Mutating a nanobody against a Cro/Cl family transcriptional regulator

The target was a Cro/Cl family transcriptional regulator: MPAKERPVETVVRLAGGQAELARRCNTSQPRIWQCVHRNKRVPADLVIPFEKAVDGQVTRHQLRPDLYPEEEPTASR

The starting nanobody, numbered sequentially along its chain, was: QLQLVESGGGLVQAGGSMRLSCAASRNIFISQMGWHRQAPGKQRELVAKIYRTKGGYADSVKGRFTISRDNTKNTVYLQMNSLKVEDTAVYYCAAFLMSESLFYWGQGTQVTVSS

Predicted starting complex, target first:
Amino acid sequence: MPAKERPVETVVRLAGGQAELARRCNTSQPRIWQCVHRNKRVPADLVIPFEKAVDGQVTRHQLRPDLYPEEEPTASR
Amino acid sequence: QLQLVESGGGLVQAGGSMRLSCAASRNIFISQMGWHRQAPGKQRELVAKIYRTKGGYADSVKGRFTISRDNTKNTVYLQMNSLKVEDTAVYYCAAFLMSESLFYWGQGTQVTVSS
């Protein structure tokens, strides 16, 4: 198990893989692959689906703090 | 870089108690800390999380497990009471560091609950 992960990598692992995450988010596995390997940031339209796909174990505030700043501090503070 | 080291796991009888510790190599005061577990053949699941003074728990452990932390020792604890065979798993400490936007994970500690 890796000692450190970006939030997108954690989402993929908690969901059980790229294909399973894609299915949960109503998107394609190639799009998930791009999120992991090409995109610098999770696309805005996938933030809430990712959070929901892992039952809030990774939050919108952790995935895109620029779009979803903490009001009461959670993971970002 | 942050290092997390779990300890306190082992063998315990059902109904017993155990306390896990997670020592961090640096200040974790504003970090979200958590405990996850993974039983053989199952997906890893969040057990408990804590951010500052607020904690959250999985339904399967509410009332039995308590997460806490000692910021002066950079350590997070998981007090596990009324243990069940179903609690058998490798328990992983996790930290999310906002400044880096990264999750950090420990190596895990085995907890085995026998009947």

All structures and outcomes here came from computer predictions, not from experiments.

1. The first variant carried Y51F in CDR2, where the binder's tyrosine rested against target Pro73. Versus the starting design, it was predicted to bind about equally well, so the start remained the current lead. Phe51 lay against target Glu70, while binder Arg52 left Pro73 for a salt bridge with target Glu72. The tyrosine's hydroxyl apparently added little in this setting.

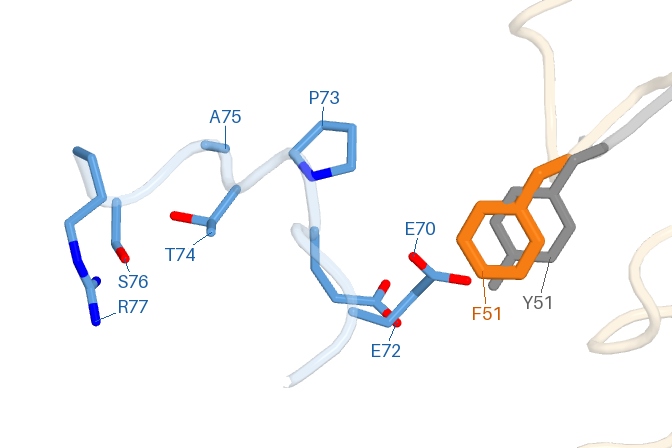
Y51F, with the old side chain in gray, the new one in orange and target residues Glu70 through Arg77 in blue. The close-ups each come from a single predicted structure, whose polar contacts are dashed; the text follows the consensus of the predictions, so the two can differ.

2. S31N+Y57I changed one residue in CDR1 and one in CDR2, neither in steady contact with the target. Following these mutations, the nanobody was expected to bind more tightly, and it became the current lead. Asn31 formed a hydrogen bond with target Glu70, while Ile57 found no lasting partner. Binder Leu46 lost its backbone hydrogen bond to target Gln57, and binder Arg52 came off target Pro73. Asparagine's longer reach may have helped, but neither mutation was tested alone.

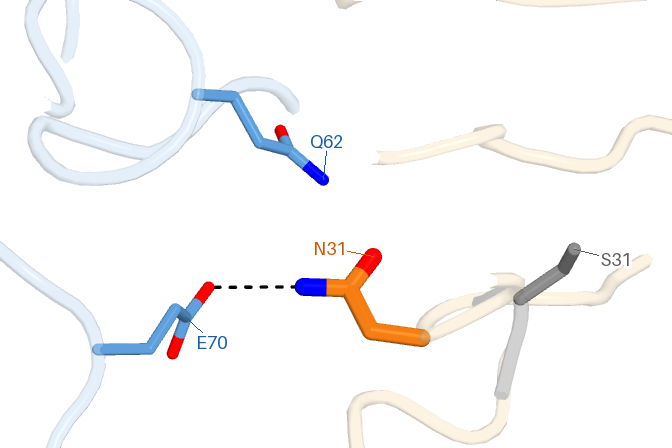
S31N, with target Gln62 and Glu70.

3. Q32N+Y51N shortened two binder side chains. In the current lead, CDR1's Gln32 hydrogen-bonded to target Gln62, and Tyr51 touched target Thr59 and hydrogen-bonded to Glu70. In this binder, the pair reduced predicted binding and was dropped. Asn32 bonded to Glu70 instead, which Asn51 only grazed. Hydrogen bonds from binder Asn31 to Glu70 and from binder Lys49 to the backbone of target Gly56 also disappeared. The shorter residues probably could not span the same gaps.

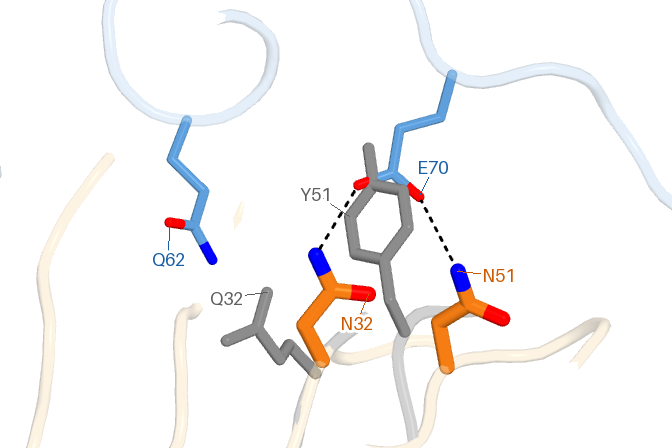
Q32N+Y51N near target Gln62 and Glu70, with the previous binder laid onto the new pose.

4. Q32E put an acid in place of the binder amide that bonded to target Gln62. Against the current lead, this variant roughly tied on predicted affinity and was not kept. Glu32 preserved the bond, plausibly because glutamate has the same reach as glutamine. Binder Arg44, Tyr51 and Met98 gained packing against target Leu14, Glu70 and Pro65, respectively, perhaps offsetting the loss of the hydrogen bonds from binder Asn31 and Lys49.

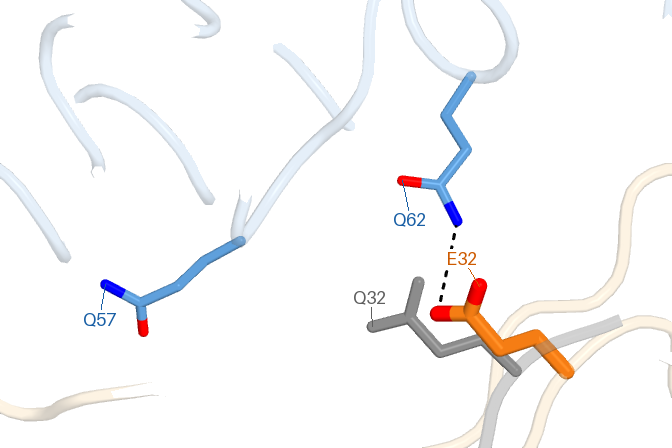
Q32E, with target Gln57 and Gln62.

5. N31F replaced the CDR1 asparagine that hydrogen-bonded to target Glu70. Introducing it brought a steep decline in predicted binding, and Asn31 stayed. The variant could not be placed reliably on the target, so its contacts were unknown. A bulky, nonpolar ring may have been a poor neighbor for the charged glutamate.

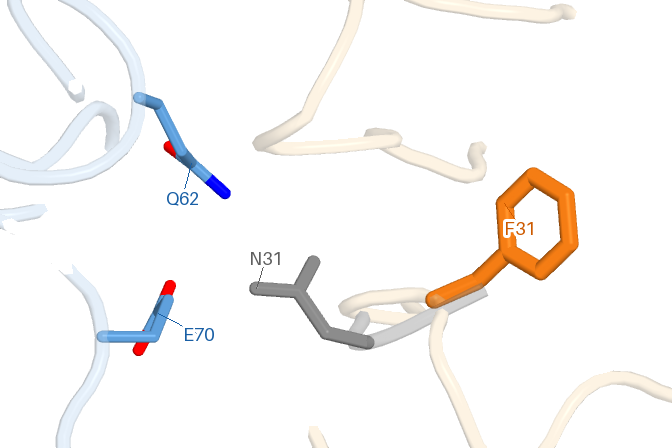
N31F laid onto the earlier design's pose, beside target Gln62 and Glu70.

6. F103Y added a hydroxyl to a CDR3 ring that nestled against target Pro7, Thr10 and Val58, at a position that also made a backbone-to-backbone hydrogen bond with target Glu5. Versus the current lead, the variant was modelled to bind far worse and was set aside. No dependable binding arrangement emerged. The largely nonpolar site may have offered the hydroxyl neither room nor a suitable partner.

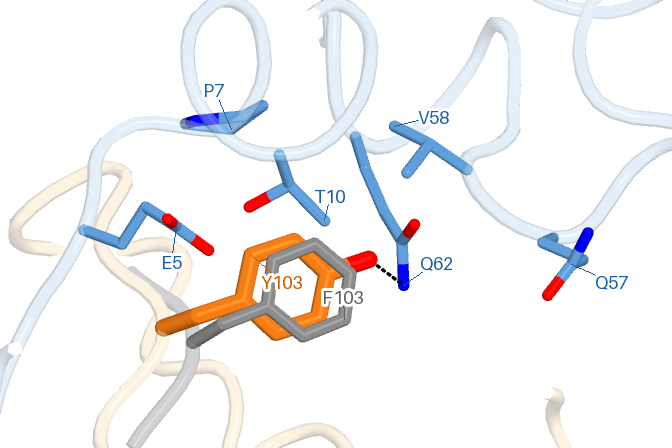
F103Y among target Glu5, Pro7, Thr10, Gln57, Val58 and Gln62.

7. F96L exchanged another CDR3 ring, which sat against target Pro7 and Gln62. With this mutation, the nanobody was expected to bind much less tightly, so Phe96 was retained. The modelled complex was too uncertain to show new contacts. Since leucine is also hydrophobic, the result suggested that the ring's size or flat shape mattered.

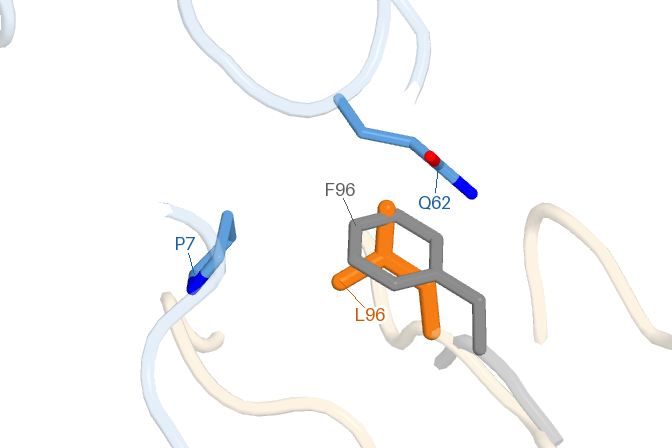
F96L, with target Pro7 and Gln62.

8. I28A trimmed a CDR1 residue that had no stable contact with the target. In this binder, it boosted predicted binding and was carried forward in the current lead. Ala28 made no steady contact either, but binder Met98 settled against target Pro65, and binder Asn31 lost its hydrogen bond to target Glu70. The smaller residue may have let the loops sit differently, though the contacts did not clearly explain the gain.

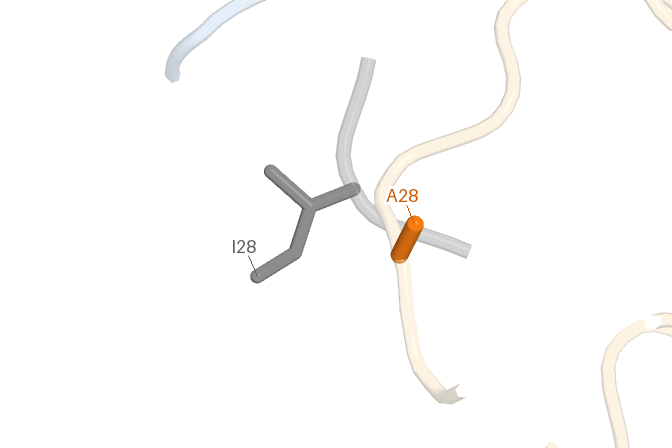
I28A, with no target residue close enough to be drawn.

9. F29E placed a charge at the next CDR1 position, where phenylalanine had no regular partner on the target. Against the current lead, the variant came out about level on computed affinity and was not adopted. Glu29 was similarly unengaged, which probably explained why so large a chemical change mattered so little.

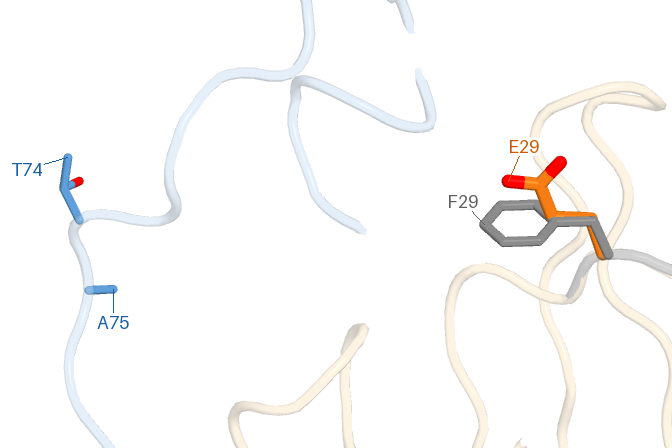
F29E, with target Thr74 and Ala75.

10. F29L swapped the same unpartnered ring for a smaller hydrophobic side chain. It produced no real shift in predicted binding, and the current lead stood. Leu29 also formed no lasting contact, supporting the idea that this side chain contributed little to the interface.

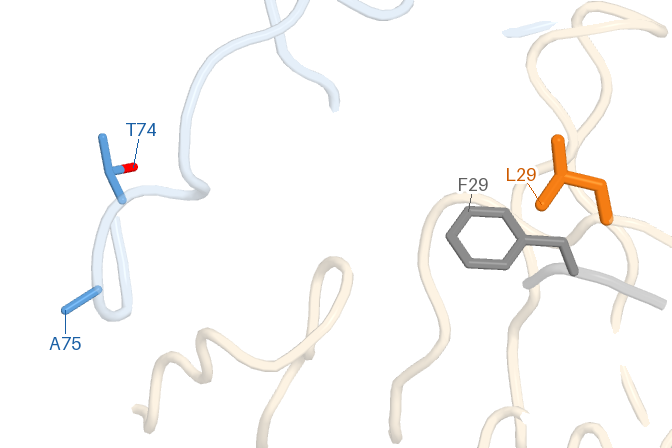
F29L, with target Thr74 and Ala75.

11. N31S+Q32Y restored the original serine at binder position 31 and put a ring beside it. By then, Asn31 had no steady contact and Gln32 only brushed target Gln62. Versus the current lead, the pair was predicted to bind far worse and was discarded. Ser31 grazed target Glu70, and Tyr32 made only glancing contact with target Gln57 and Gln62. Binder His36 gained a hydrogen bond to Gln57, while binder Met98 left target Pro65. Tyrosine's bulk may have disturbed the fit, but its effect could not be separated from the serine's.

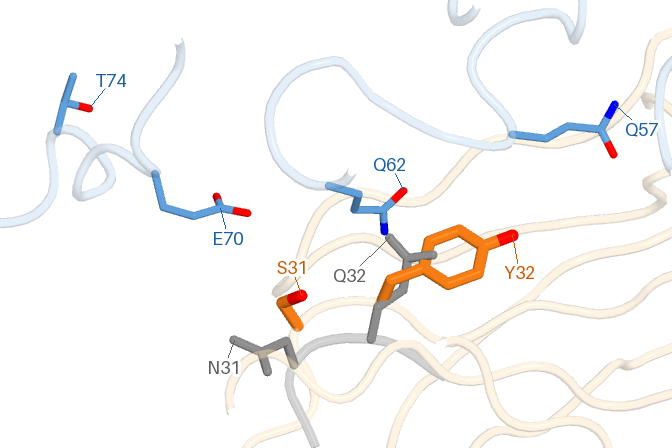
N31S+Q32Y, with target Gln57, Gln62, Glu70 and Thr74.

12. F29Q+F103T replaced two binder rings. Phe29 had no steady partner, whereas Phe103 touched target Pro7, Thr10, Val58 and Gln62 and paired its backbone with that of Glu5. Following these mutations, the nanobody was expected to bind much less tightly, and neither was kept. Its position on the target could not be resolved. Because position 29 had tolerated other changes, the likelier cause was that threonine could not fill the space left by Phe103.

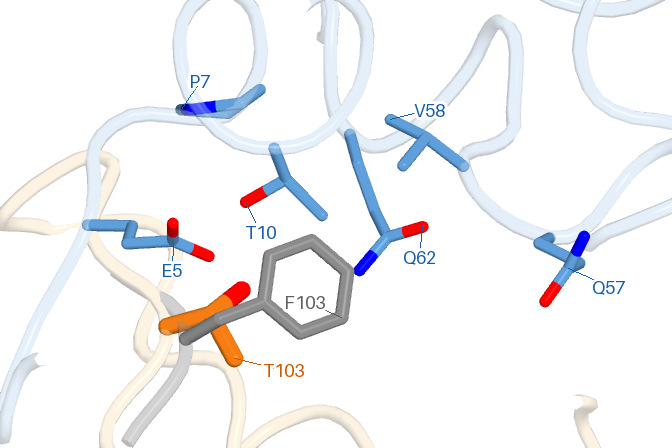
F103T among target Glu5, Pro7, Thr10, Gln57, Val58 and Gln62.

13. M98E+L102V altered CDR3, where Met98 leaned on target Pro65 and Leu102 on target Arg6. Together, the mutations reduced modelled binding and were left behind. Val102 still packed against the target, along Lys4, Glu5 and Arg6, but Glu98 gave up the proline and sat near target Glu70. Trading a hydrophobic contact for repulsion between two acids was a plausible cause, although the valine could have contributed.

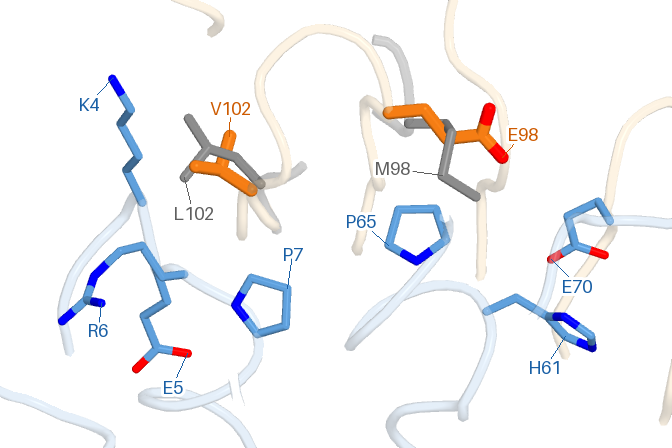
M98E+L102V, with target Lys4 through Pro7, His61, Pro65 and Glu70.

14. Y51R brought a positive charge to CDR2, where the current lead's tyrosine no longer held any steady contact. Against that design, the variant won on predicted affinity and became the current lead. Arg51 formed a salt bridge with target Glu70. Its long, positively charged side chain probably suited this acidic stretch of the target, which also includes Glu71 and Glu72.

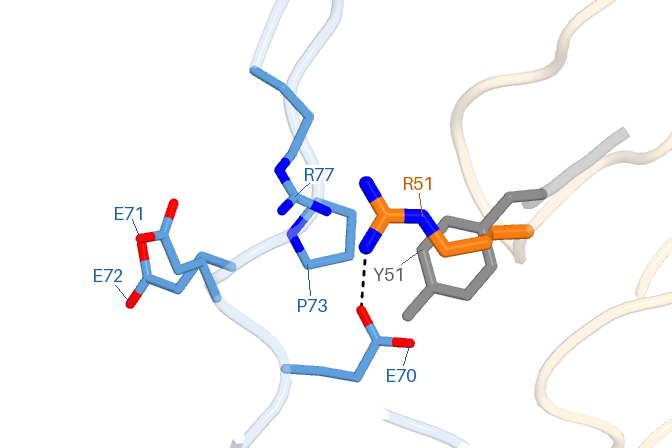
Y51R, with target Glu70, Glu71, Glu72, Pro73 and Arg77.

15. R51F put a neutral ring in place of the binder arginine paired with target Glu70. The result was a decline in predicted binding, so Arg51 stayed. Phe51 rested on Glu70 but could not form a salt bridge, and binder Gln32 lost its hydrogen bond to target Gln62. Along with the earlier tie between phenylalanine and tyrosine, this suggested that charge was worth more here than aromatic packing.

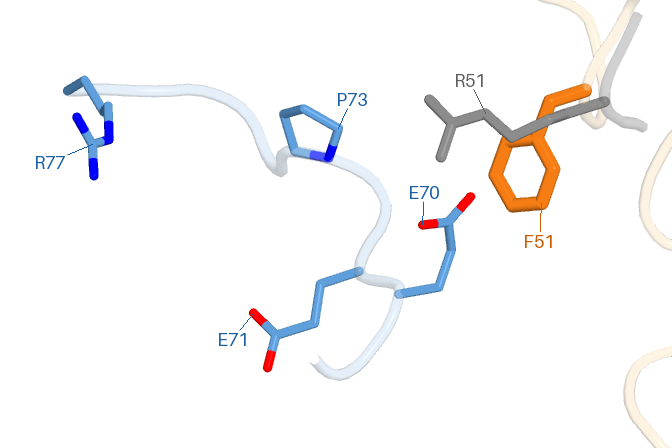
R51F, with target Glu70, Glu71, Pro73 and Arg77.

16. Q32T substituted a short, branched residue for the CDR1 glutamine that hydrogen-bonded to target Gln62. Versus the current lead, it was computed to bind worse and was not retained. Thr32 scarcely reached Gln62. Since glutamate had kept both the bond and the predicted affinity, the position seemed to favor a polar group at glutamine's length.

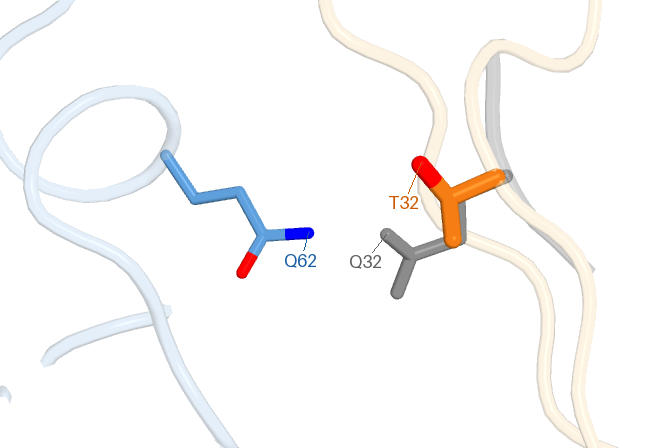
Q32T, with target Gln62.

17. F103M+Y104E changed adjacent CDR3 residues. Phe103 sat among target Pro7, Thr10, Val58 and Gln62 with its backbone bonded to Glu5, and Tyr104 lay along target Lys4. After these mutations, the nanobody was expected to bind far less tightly, leaving the current lead in place. The prediction gave no trustworthy picture of the complex. Flexible methionine may have been a poor substitute for a rigid ring, but losing Tyr104 could also have mattered.

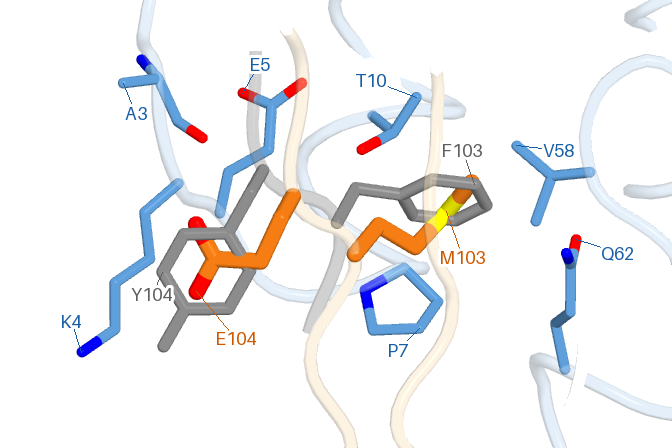
F103M+Y104E, with target Ala3, Lys4, Glu5, Pro7, Thr10, Val58 and Gln62.

The best design overall was variant 14, carrying I28A+S31N+Y51R+Y57I. It had a confidently modelled interface and was predicted to bind far better than the start.

Its sequence was: QLQLVESGGGLVQAGGSMRLSCAASRNAFINQMGWHRQAPGKQRELVAKIRRTKGGIADSVKGRFTISRDNTKNTVYLQMNSLKVEDTAVYYCAAFLMSESLFYWGQGTQVTVSS

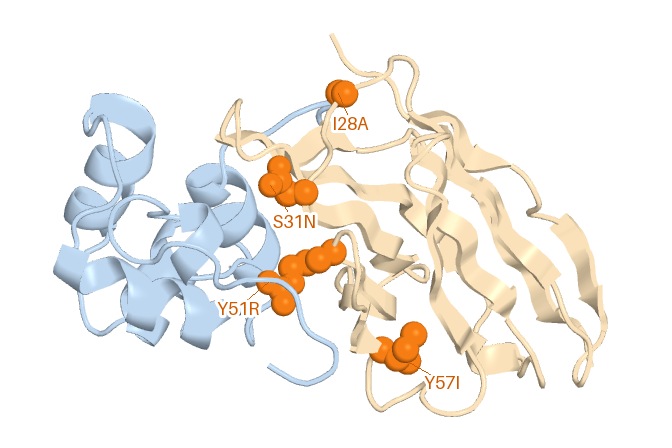
The final complex, with the target in pale blue, the binder in pale orange and the side chains that differ from the start as orange spheres.

Against this target, the predictions favored a hydrophobic CDR3 built around two phenylalanines: Phe96 on target Pro7 and Gln62, and Phe103 among target Pro7, Thr10, Val58 and Gln62. Around them, binder Met98, Leu102 and Tyr104 covered target Pro65, Arg6 and Lys4, respectively, while the backbones of binder Phe103 and Trp105 paired with target Glu5 and Ala3. Binder Arg44 and Trp105 also met target Met1, and binder Leu46 and Lys49 met target Gln57 and Gly56, though these four binder positions were never varied.

On the polar side, the predictions favored arginine at binder position 51 to pair with target Glu70, and glutamine or glutamate at 32 to reach target Gln62. Alanine was preferred to isoleucine at binder position 28, Asn31 and Ile57 helped as a pair, and position 29 was tolerant. The binder changes to avoid were replacing either of those phenylalanines, putting a bulky ring at 31 and shortening residue 32. Paired mutations also argued, less firmly, against a ring at 32 or an acid at 98, close to target Glu70.